# Design review: a nanobody against a BrnT family toxin

The target is a BrnT family toxin from Hyphomicrobiales.

Target sequence: MRSPRFTWDPAKNRLNLAKHGIAFEDVVSMFDGPRAERQDDRFDYGEIRNVAIGLANGHETTVIYTVNDDGQIRIISAWRSIEG

Starting nanobody, numbered sequentially: EVQLVESGGGLVQAGGSLRLSCAASGFISSNNLKYWYRQAPGKEREWVAAINYNGGAEYADSVKGRFTISRDNSKNTVYLQMNSLKPEDTAVYYCNVVTIDPGLIVAKYWGQGTQVTVSS

The predicted pose of the binder on its target:
Amino acid sequence: MRSPRFTWDPAKNRLNLAKHGIAFEDVVSMFDGPRAERQDDRFDYGEIRNVAIGLANGHETTVIYTVNDDGQIRIISAWRSIEG
Amino acid sequence: EVQLVESGGGLVQAGGSLRLSCAASGFISSNNLKYWYRQAPGKEREWVAAINYNGGAEYADSVKGRFTISRDNSKNTVYLQMNSLKPEDTAVYYCNVVTIDPGLIVAKYWGQGTQVTVSS
């Protein structure tokens, strides 16, 4: 059965790990805790994109994500706050 | 400019209680996440508790069941109720606020801290 709560493009996950040092697997715990969130309305992306900031494994993390029609959270990018 | 001021720290016997406050001056957007952190001498700063603008809260394992984070939106203030205090809770406690402002600008604010000392 394939109905996970989270999904992502494996190629983007590899690029995110190489660029930011974060694999998307390590970000999912952030969604179980309190977050600051805002919809990204700066552009028409062809989908609704959100920015969230919260704690992943005790470290402040910023994530860009969307929610698919099935209610799955699709992670697009993530990075750690450098000074914080 | 936003300024955060912590208060309520002090010296307390083990088993006692303290209530910390963090009052913000200036405007903070409603899309915010508020934290308490602490730092003991010679140690790295560690996260203690977080609360979002809707009141959702999370705690570090070391303080679960003893500490409660809360907020009063009308006073722009976040609180940390600390019960059953232990000597290992001795630290400077810092308030931290993170916002996502229009244009997706991330802003972070820190207070100067308040000392909590728990004697055995």
């Amino acid at each position: 059965m394939r109905s996970p709560r989270f999904t992502w493009d494996p190629a983007k996950n590899r690029l995110n790990l190489a660029k930011h040092g974060i694999a998307f697997e390590d970000v999912v715990s952030m969604f179980d805790g309190p977050r600051a969130e805002r919809q990204d309305d700066r552009f028409d992306y062809g989908e609704i994109r959100n920015v969230a900031i919260g704690l992943a494994n005790g470290h402040e993390t910023t994530v860009i994500y969307t929610v698919n029609d099935d209610g799955q959270i699709r992670i697009i990018s993530a990075w750690r706050s450098i000074e914080g | 400019e936003v300024q955060l001021v912590e208060s309520g720290g002090g010296l307390v016997q083990a088993g006692g209680s303290l209530r910390l406050s963090c009052a913000a001056s200036g405007f903070i957007s409603s899309n915010n996440l508020k934290y308490w952190y602490r730092q003991a001498p010679g140690k790295e700063r560690e996260w203690v508790a977080a609360i979002n603008y809707n009141g959702g809260a999370e705690y570090a394992d070391s303080v679960k069941g003893r500490f409660t984070i809360s907020r009063d939106n009308s006073k722009n203030t976040v609180y940390l109720q600390m019960n059953s205090l232990k000597p290992e809770d001795t630290a400077v406690y810092y308030c931290n606020v993170v916002t996502i402002d229009p244009g997706l600008i991330v802003a972070k604010y820190w207070g100067q801290g308040t000392q909590v000392t728990v004697s055995s």

All structures and effects on binding described here are predicted, not measured.

## Round 1: D101Y, P102I

In silico, this variant's affinity is on par with the starting design, which remains the parent. In CDR3, Y101 gains a backbone hydrogen bond to target R38, while I102 loses most of proline's packing against that residue. The two effects may offset each other.

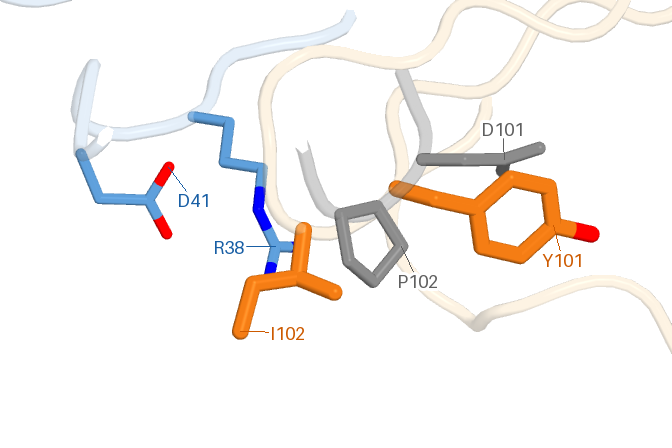
D101Y and P102I near target R38 and D41, with old side chains gray, new ones orange and target residues blue. Throughout, dashed lines are the polar contacts of just the one model drawn; a bond that most other predictions lack is treated as absent in the text.

## Round 2: N31Y, N52S, D101L, V106I

Following these changes, the nanobody is predicted to bind about as strongly as before, so the parent stays. Binder S52 adds target R35 to its contact with P34, and I106 rests on target I53 as valine does. Binder Y31 and L101 only graze the surface.

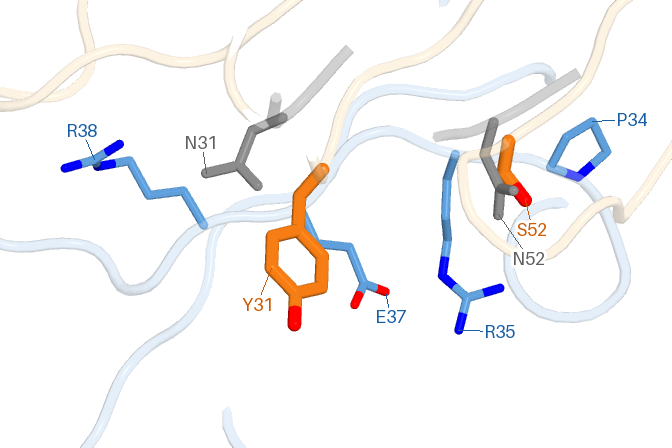
N52S and N31Y with target P34, R35, E37 and R38.

## Round 3: G56I, V98Y

Against the parent, this pair is predicted to be weaker and is dropped. The parent's G56 lies near target P34, and its V98 sits on target I53. The variant cannot be placed reliably, but either larger side chain might crowd the interface.

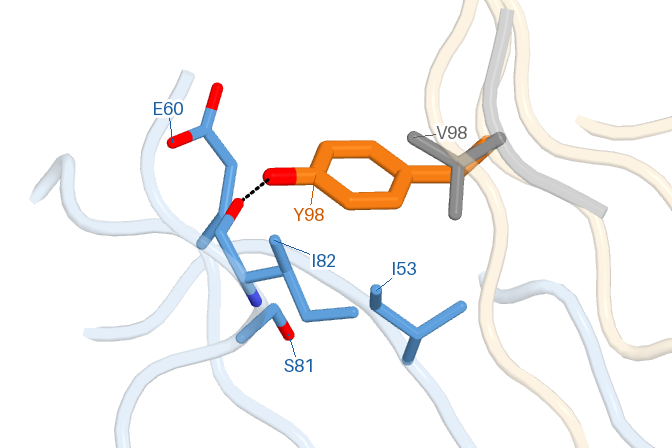
V98Y with target I53, E60, S81 and I82.

## Round 4: A50G, N52D, Y53K, L104G

Computed affinity declines relative to the parent, which is retained. Glycine removes the leucine side chain that covers target R38, D40, R42 and V51, while the CDR2 changes fall beside target P34 and R35. With no dependable binding mode, either region could be responsible.

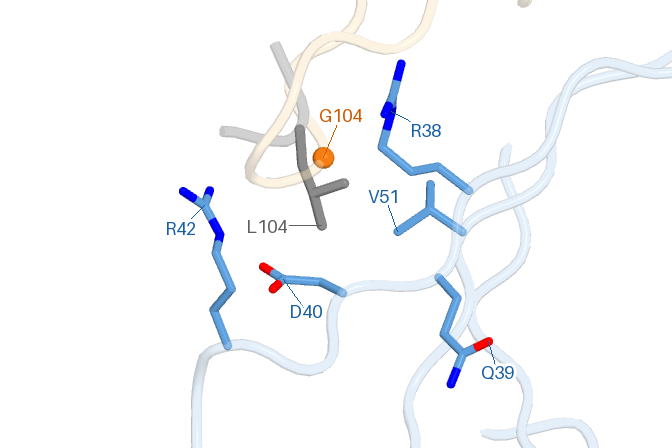
L104G with target R38, D40, R42 and V51.

## Round 5: N96L, I100S

With this pair, the nanobody is expected to bind far more weakly, and neither change is kept. The parent's I100 nestles among target A36, E37, R38, V51 and I53, whereas its N96 makes no lasting contact. Losing that hydrophobic anchor is the likelier cause, though the variant's placement is uncertain.

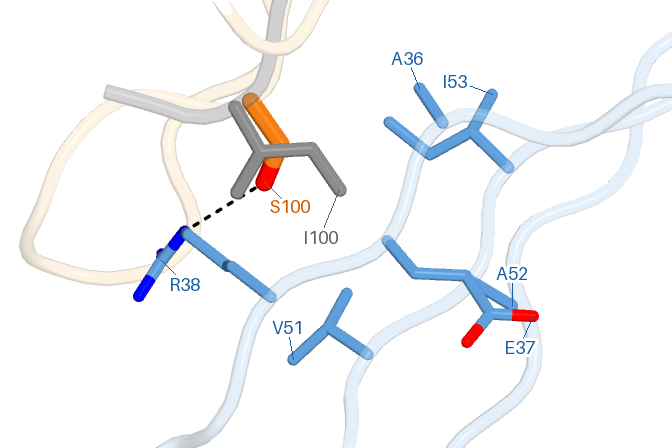
I100S with target A36, E37, R38, V51 and I53.

## Round 6: N31Y, K108R

Versus the parent, predicted binding is stronger, and this variant becomes the new parent. Binder Y31 now lies against target R38, which asparagine only brushes, and R108 preserves the salt bridge to target E60. Aromatic rings pair well with arginine, but N31Y also appears in the neutral round 2, so neither change earns sole credit.

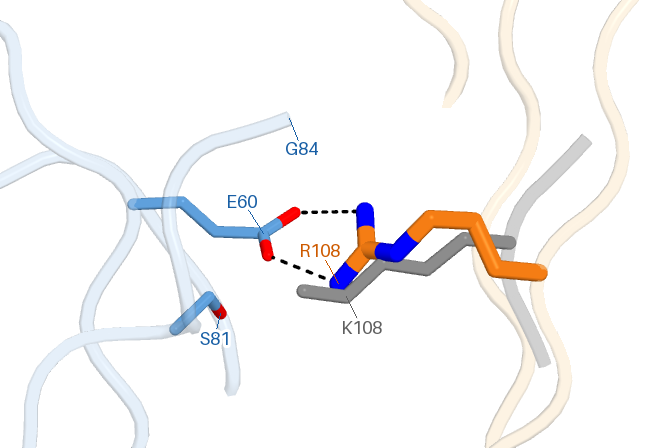
K108R with target E60, S81 and G84.

## Round 7: D101G, G103D, I105R, V106I

Modelled affinity matches the parent's, and the changes are set aside. Binder positions 101 and 103 still skim target R38 and R42, respectively, 105 stays off the interface, and 106 still meets target I53. The new charges seem too peripheral to matter here.

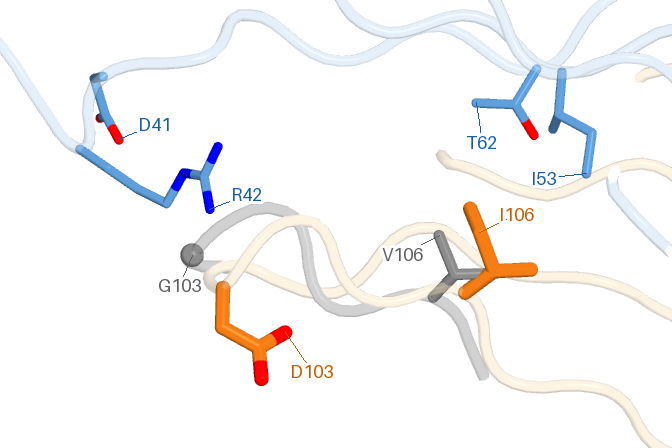
V106I and G103D with target D41, R42, I53 and T62.

## Round 8: G56S, V106I

After these changes, the nanobody is predicted to bind more strongly, and both carry forward. Binder S56 settles against target P34, which glycine hardly reaches, while I106 keeps the contact with target I53. V106I appears in two neutral rounds, which suggests, without proving, that the small serine supplies the gain.

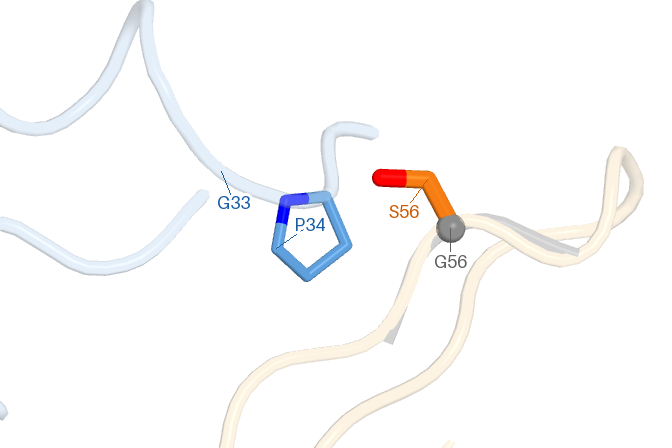
G56S with target G33 and P34.

## Round 9: N52T, D101S

Compared with the parent, this pair is far weaker in prediction and is discarded. Binder T52 touches target P34 and R35 but lacks asparagine's hydrogen bond to the R35 backbone, and binder S56 loses its P34 contact. Position 101 remains marginal. Since serine at 52 is tolerated in round 2, threonine's branched shape may be disturbing CDR2.

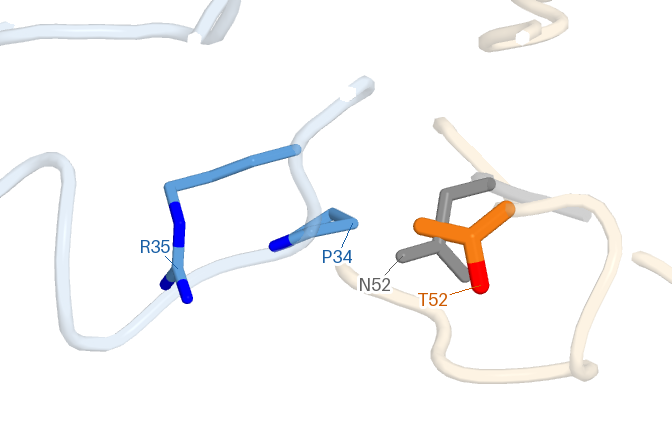
N52T with target P34 and R35.

## Round 10: Y35R, N52Q, V98Y, L104V

In silico, affinity falls steeply, so the parent stands. The binder's new R35 forms a salt bridge with target E60 while R108 loses its own, suggesting competition for one carboxylate. The shorter V104 no longer reaches target R38. Binder Q52 keeps the backbone hydrogen bond and Y98 still meets target I53, but S56 slips off target P34.

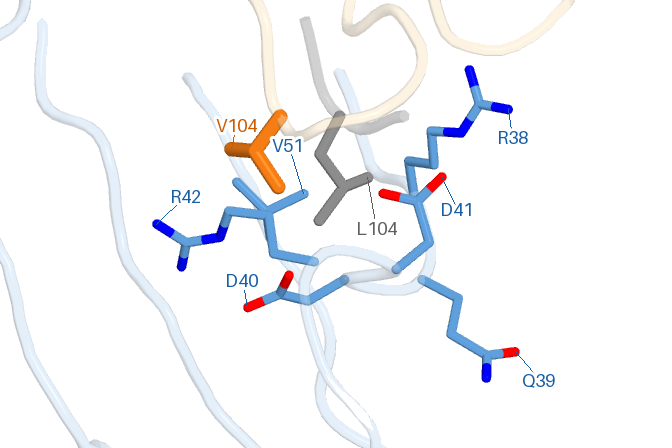
L104V with target R38, D40, R42 and V51.

## Round 11: E58D, L104F, I106A, R108H

Following these changes, expected binding is about as strong as before, and the parent is unchanged. Binder F104 adds contact with target Q39, and D58 stays on target P34. Meanwhile, A106 nearly loses target I53, and H108 holds target E60 through a hydrogen bond instead of a salt bridge. Gains and losses plausibly cancel.

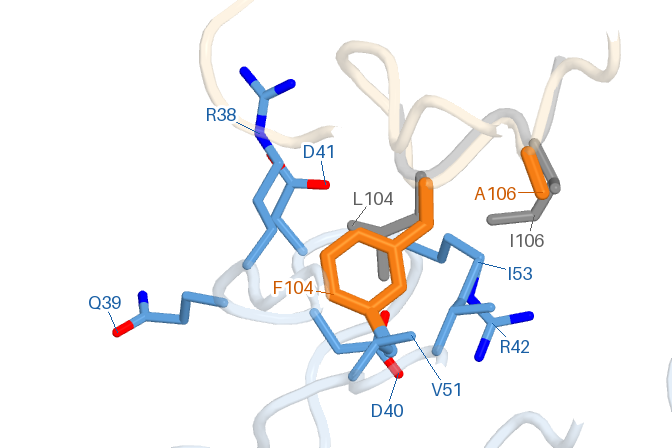
L104F and I106A with target R38, Q39, R42, V51 and I53.

## Round 12: Y35I, T99E, G103D, L104M

Set against the parent, this variant is predicted to be stronger and replaces it. The flexible M104 keeps leucine's contacts and adds target Q39, while D103 gains a backbone hydrogen bond to target R42. Binder E99 makes no steady contact.

Binder I35 gives up tyrosine's hydrogen bond to target E60 and most of its packing on L55 and E60. Elsewhere, binder L33, I106 and R108 gain contacts with target G54, T62 and S81, respectively. The interface may be seating more closely, though no change is isolated.

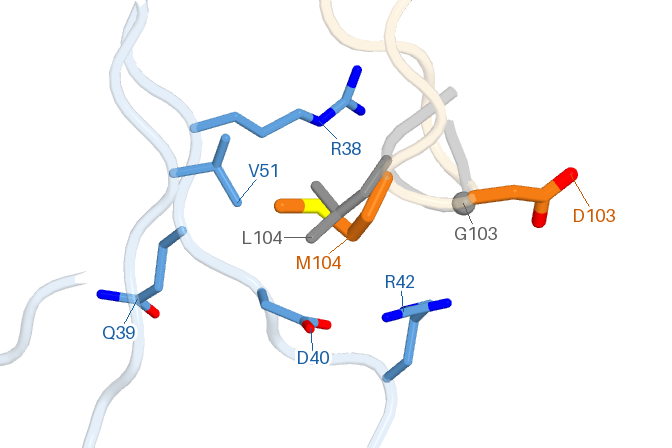
L104M and G103D with target R38, Q39, D40, R42 and V51.

## Round 13: N52S, V98A

Computed affinity is level with the parent's, and the pair is not adopted. Binder S52 loses the hydrogen bond to the target R35 backbone, and A98 loses contact with target E60. They still cover target P34 and I53, respectively, so the lost contacts appear dispensable here.

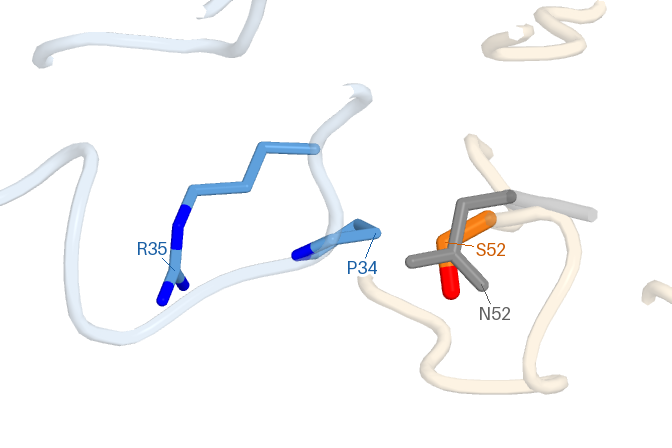
N52S with target P34 and R35.

## Round 14: S56A, A57M, V98L, D103Q

With these changes, the nanobody is modelled to bind about as well as the parent, which stays. Binder A56 still meets target P34, M57 only skirts it, and L98 keeps target I53 and E60. Q103 retains the backbone hydrogen bond to target R42, which apparently needs no negative charge.

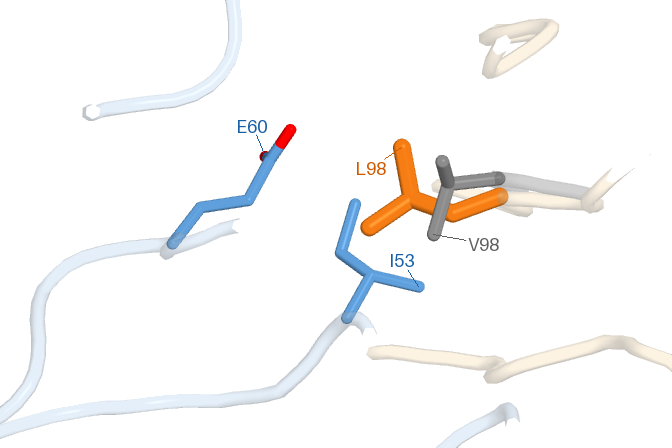
V98L with target I53 and E60.

## Round 15: Y31E, A57M, D101L, P102R

Relative to the parent, predicted binding is weaker, and nothing carries forward. Binder E31 trades ring packing on target R38 for a hydrogen bond between its backbone and that of target E37. R102 loses proline's packing on R38 and brings positive charge near target R38 and R42. Positions 57 and 101 behave as before, so reduced cover of R38 is a plausible cause.

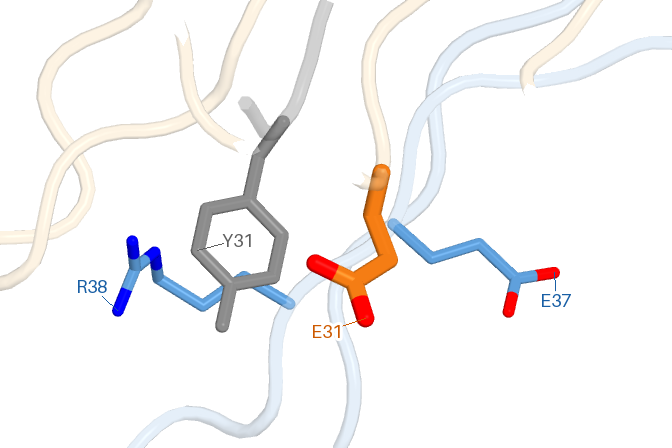
Y31E with target E37 and R38.

## Round 16: A50V, I100R

In silico, affinity drops far below the parent's, and the variant is rejected. No reliable complex emerges. Arginine would put a long, charged side chain against the nonpolar target A36, V51 and I53, a likely mismatch. A50V, near target P34 and L55, may also contribute.

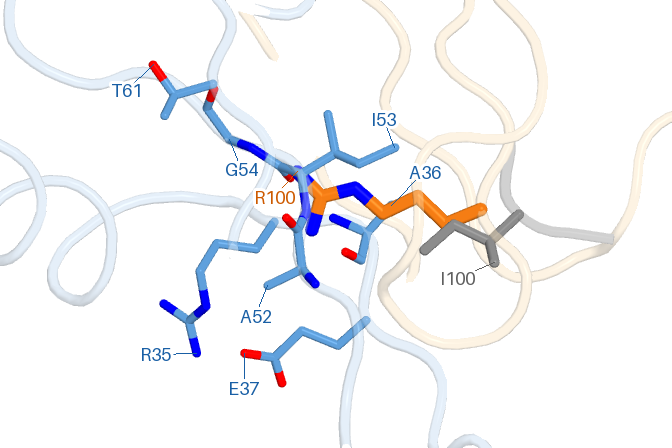
I100R, laid onto the parent's pose, with target A36, E37, A52 and I53.

## Round 17: S29I, L33N

Following this pair, the nanobody is expected to bind far more weakly, leaving the parent in place. The parent's L33 lies against target P34 and G54, while its S29 only grazes target R38. A polar amide probably suits the leucine's site poorly, although the variant's binding mode is unresolved.

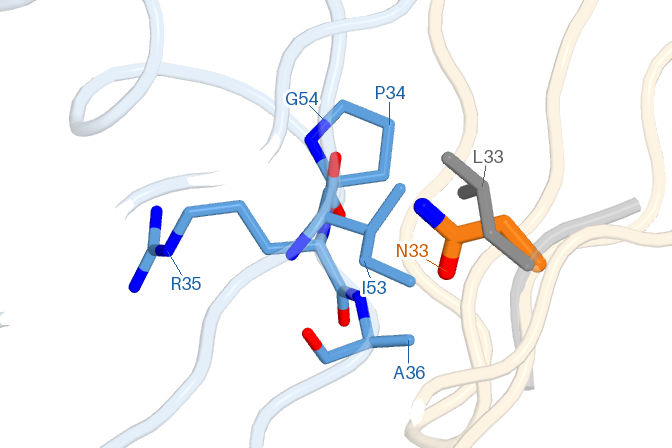
L33N, laid onto the parent's pose, with target P34, R35, I53 and G54.

## Round 18: N52H, D101Q, M104E, R108Y

Versus the parent, this variant is predicted to be far weaker and is dropped. Y108 cannot form arginine's salt bridge to target E60, E104 would bring negative charge beside target D40 and V51, and H52 adds bulk by target P34. The parent's D101 bonds to target R38 through backbone, so that change may matter less. Without a trustworthy structure, these remain inferences.

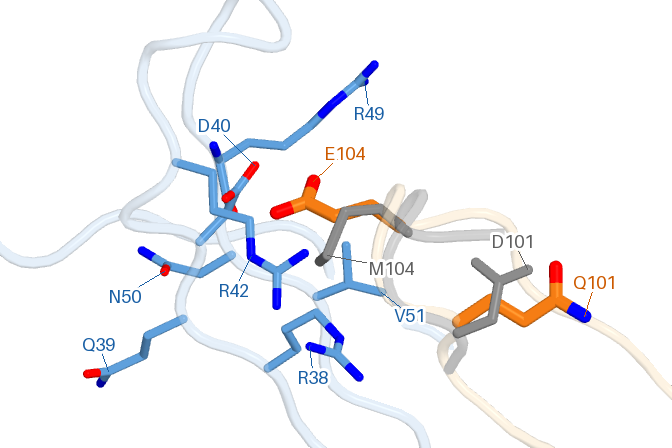
M104E and D101Q with target R38, Q39, D40, R42 and V51.

## The resulting design

The best design comes from round 12 and carries N31Y, Y35I, G56S, T99E, G103D, L104M, V106I and K108R. Its predicted binding is far stronger than the starting nanobody's, with moderate confidence in the modelled interface.

Final sequence: EVQLVESGGGLVQAGGSLRLSCAASGFISSYNLKIWYRQAPGKEREWVAAINYNGSAEYADSVKGRFTISRDNSKNTVYLQMNSLKPEDTAVYYCNVVEIDPDMIIARYWGQGTQVTVSS

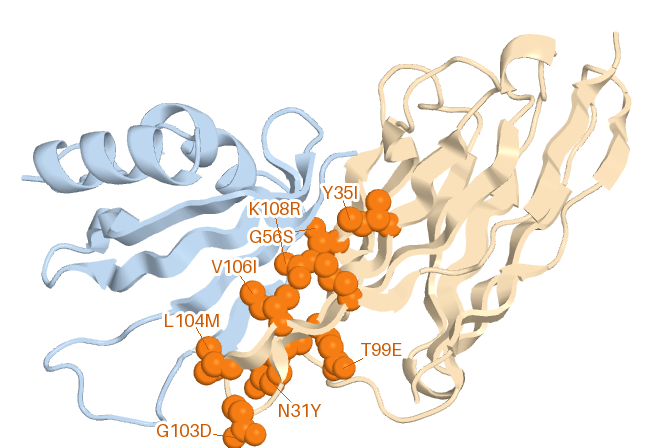
The final complex, with the target pale blue, the binder pale orange and side chains that differ from the start as orange spheres.

## What this target wants

The predictions favor a hydrophobic core, although every round combines changes and individual preferences are inferred. That core has binder I100 against target A36, V51 and I53, L33 against target P34 and G54, and methionine, leucine or phenylalanine at 104 across target R38, D40, R42 and V51. Aliphatic residues at binder 98 and 106 cover target I53, and framework W47, never varied, rests on target L55.

Around the core, they favor binder Y31 on target R38 and R108 paired with target E60. Beside target P34, they favor asparagine or serine at binder 52 and serine or alanine at 56.

They disfavor polar or charged replacements at binder 33 and 100, short or acidic residues at 104, and tyrosine at 98. Aspartate, threonine, glutamine and histidine at 52 also appear only in variants with weaker predicted binding, as does a second arginine directed at target E60.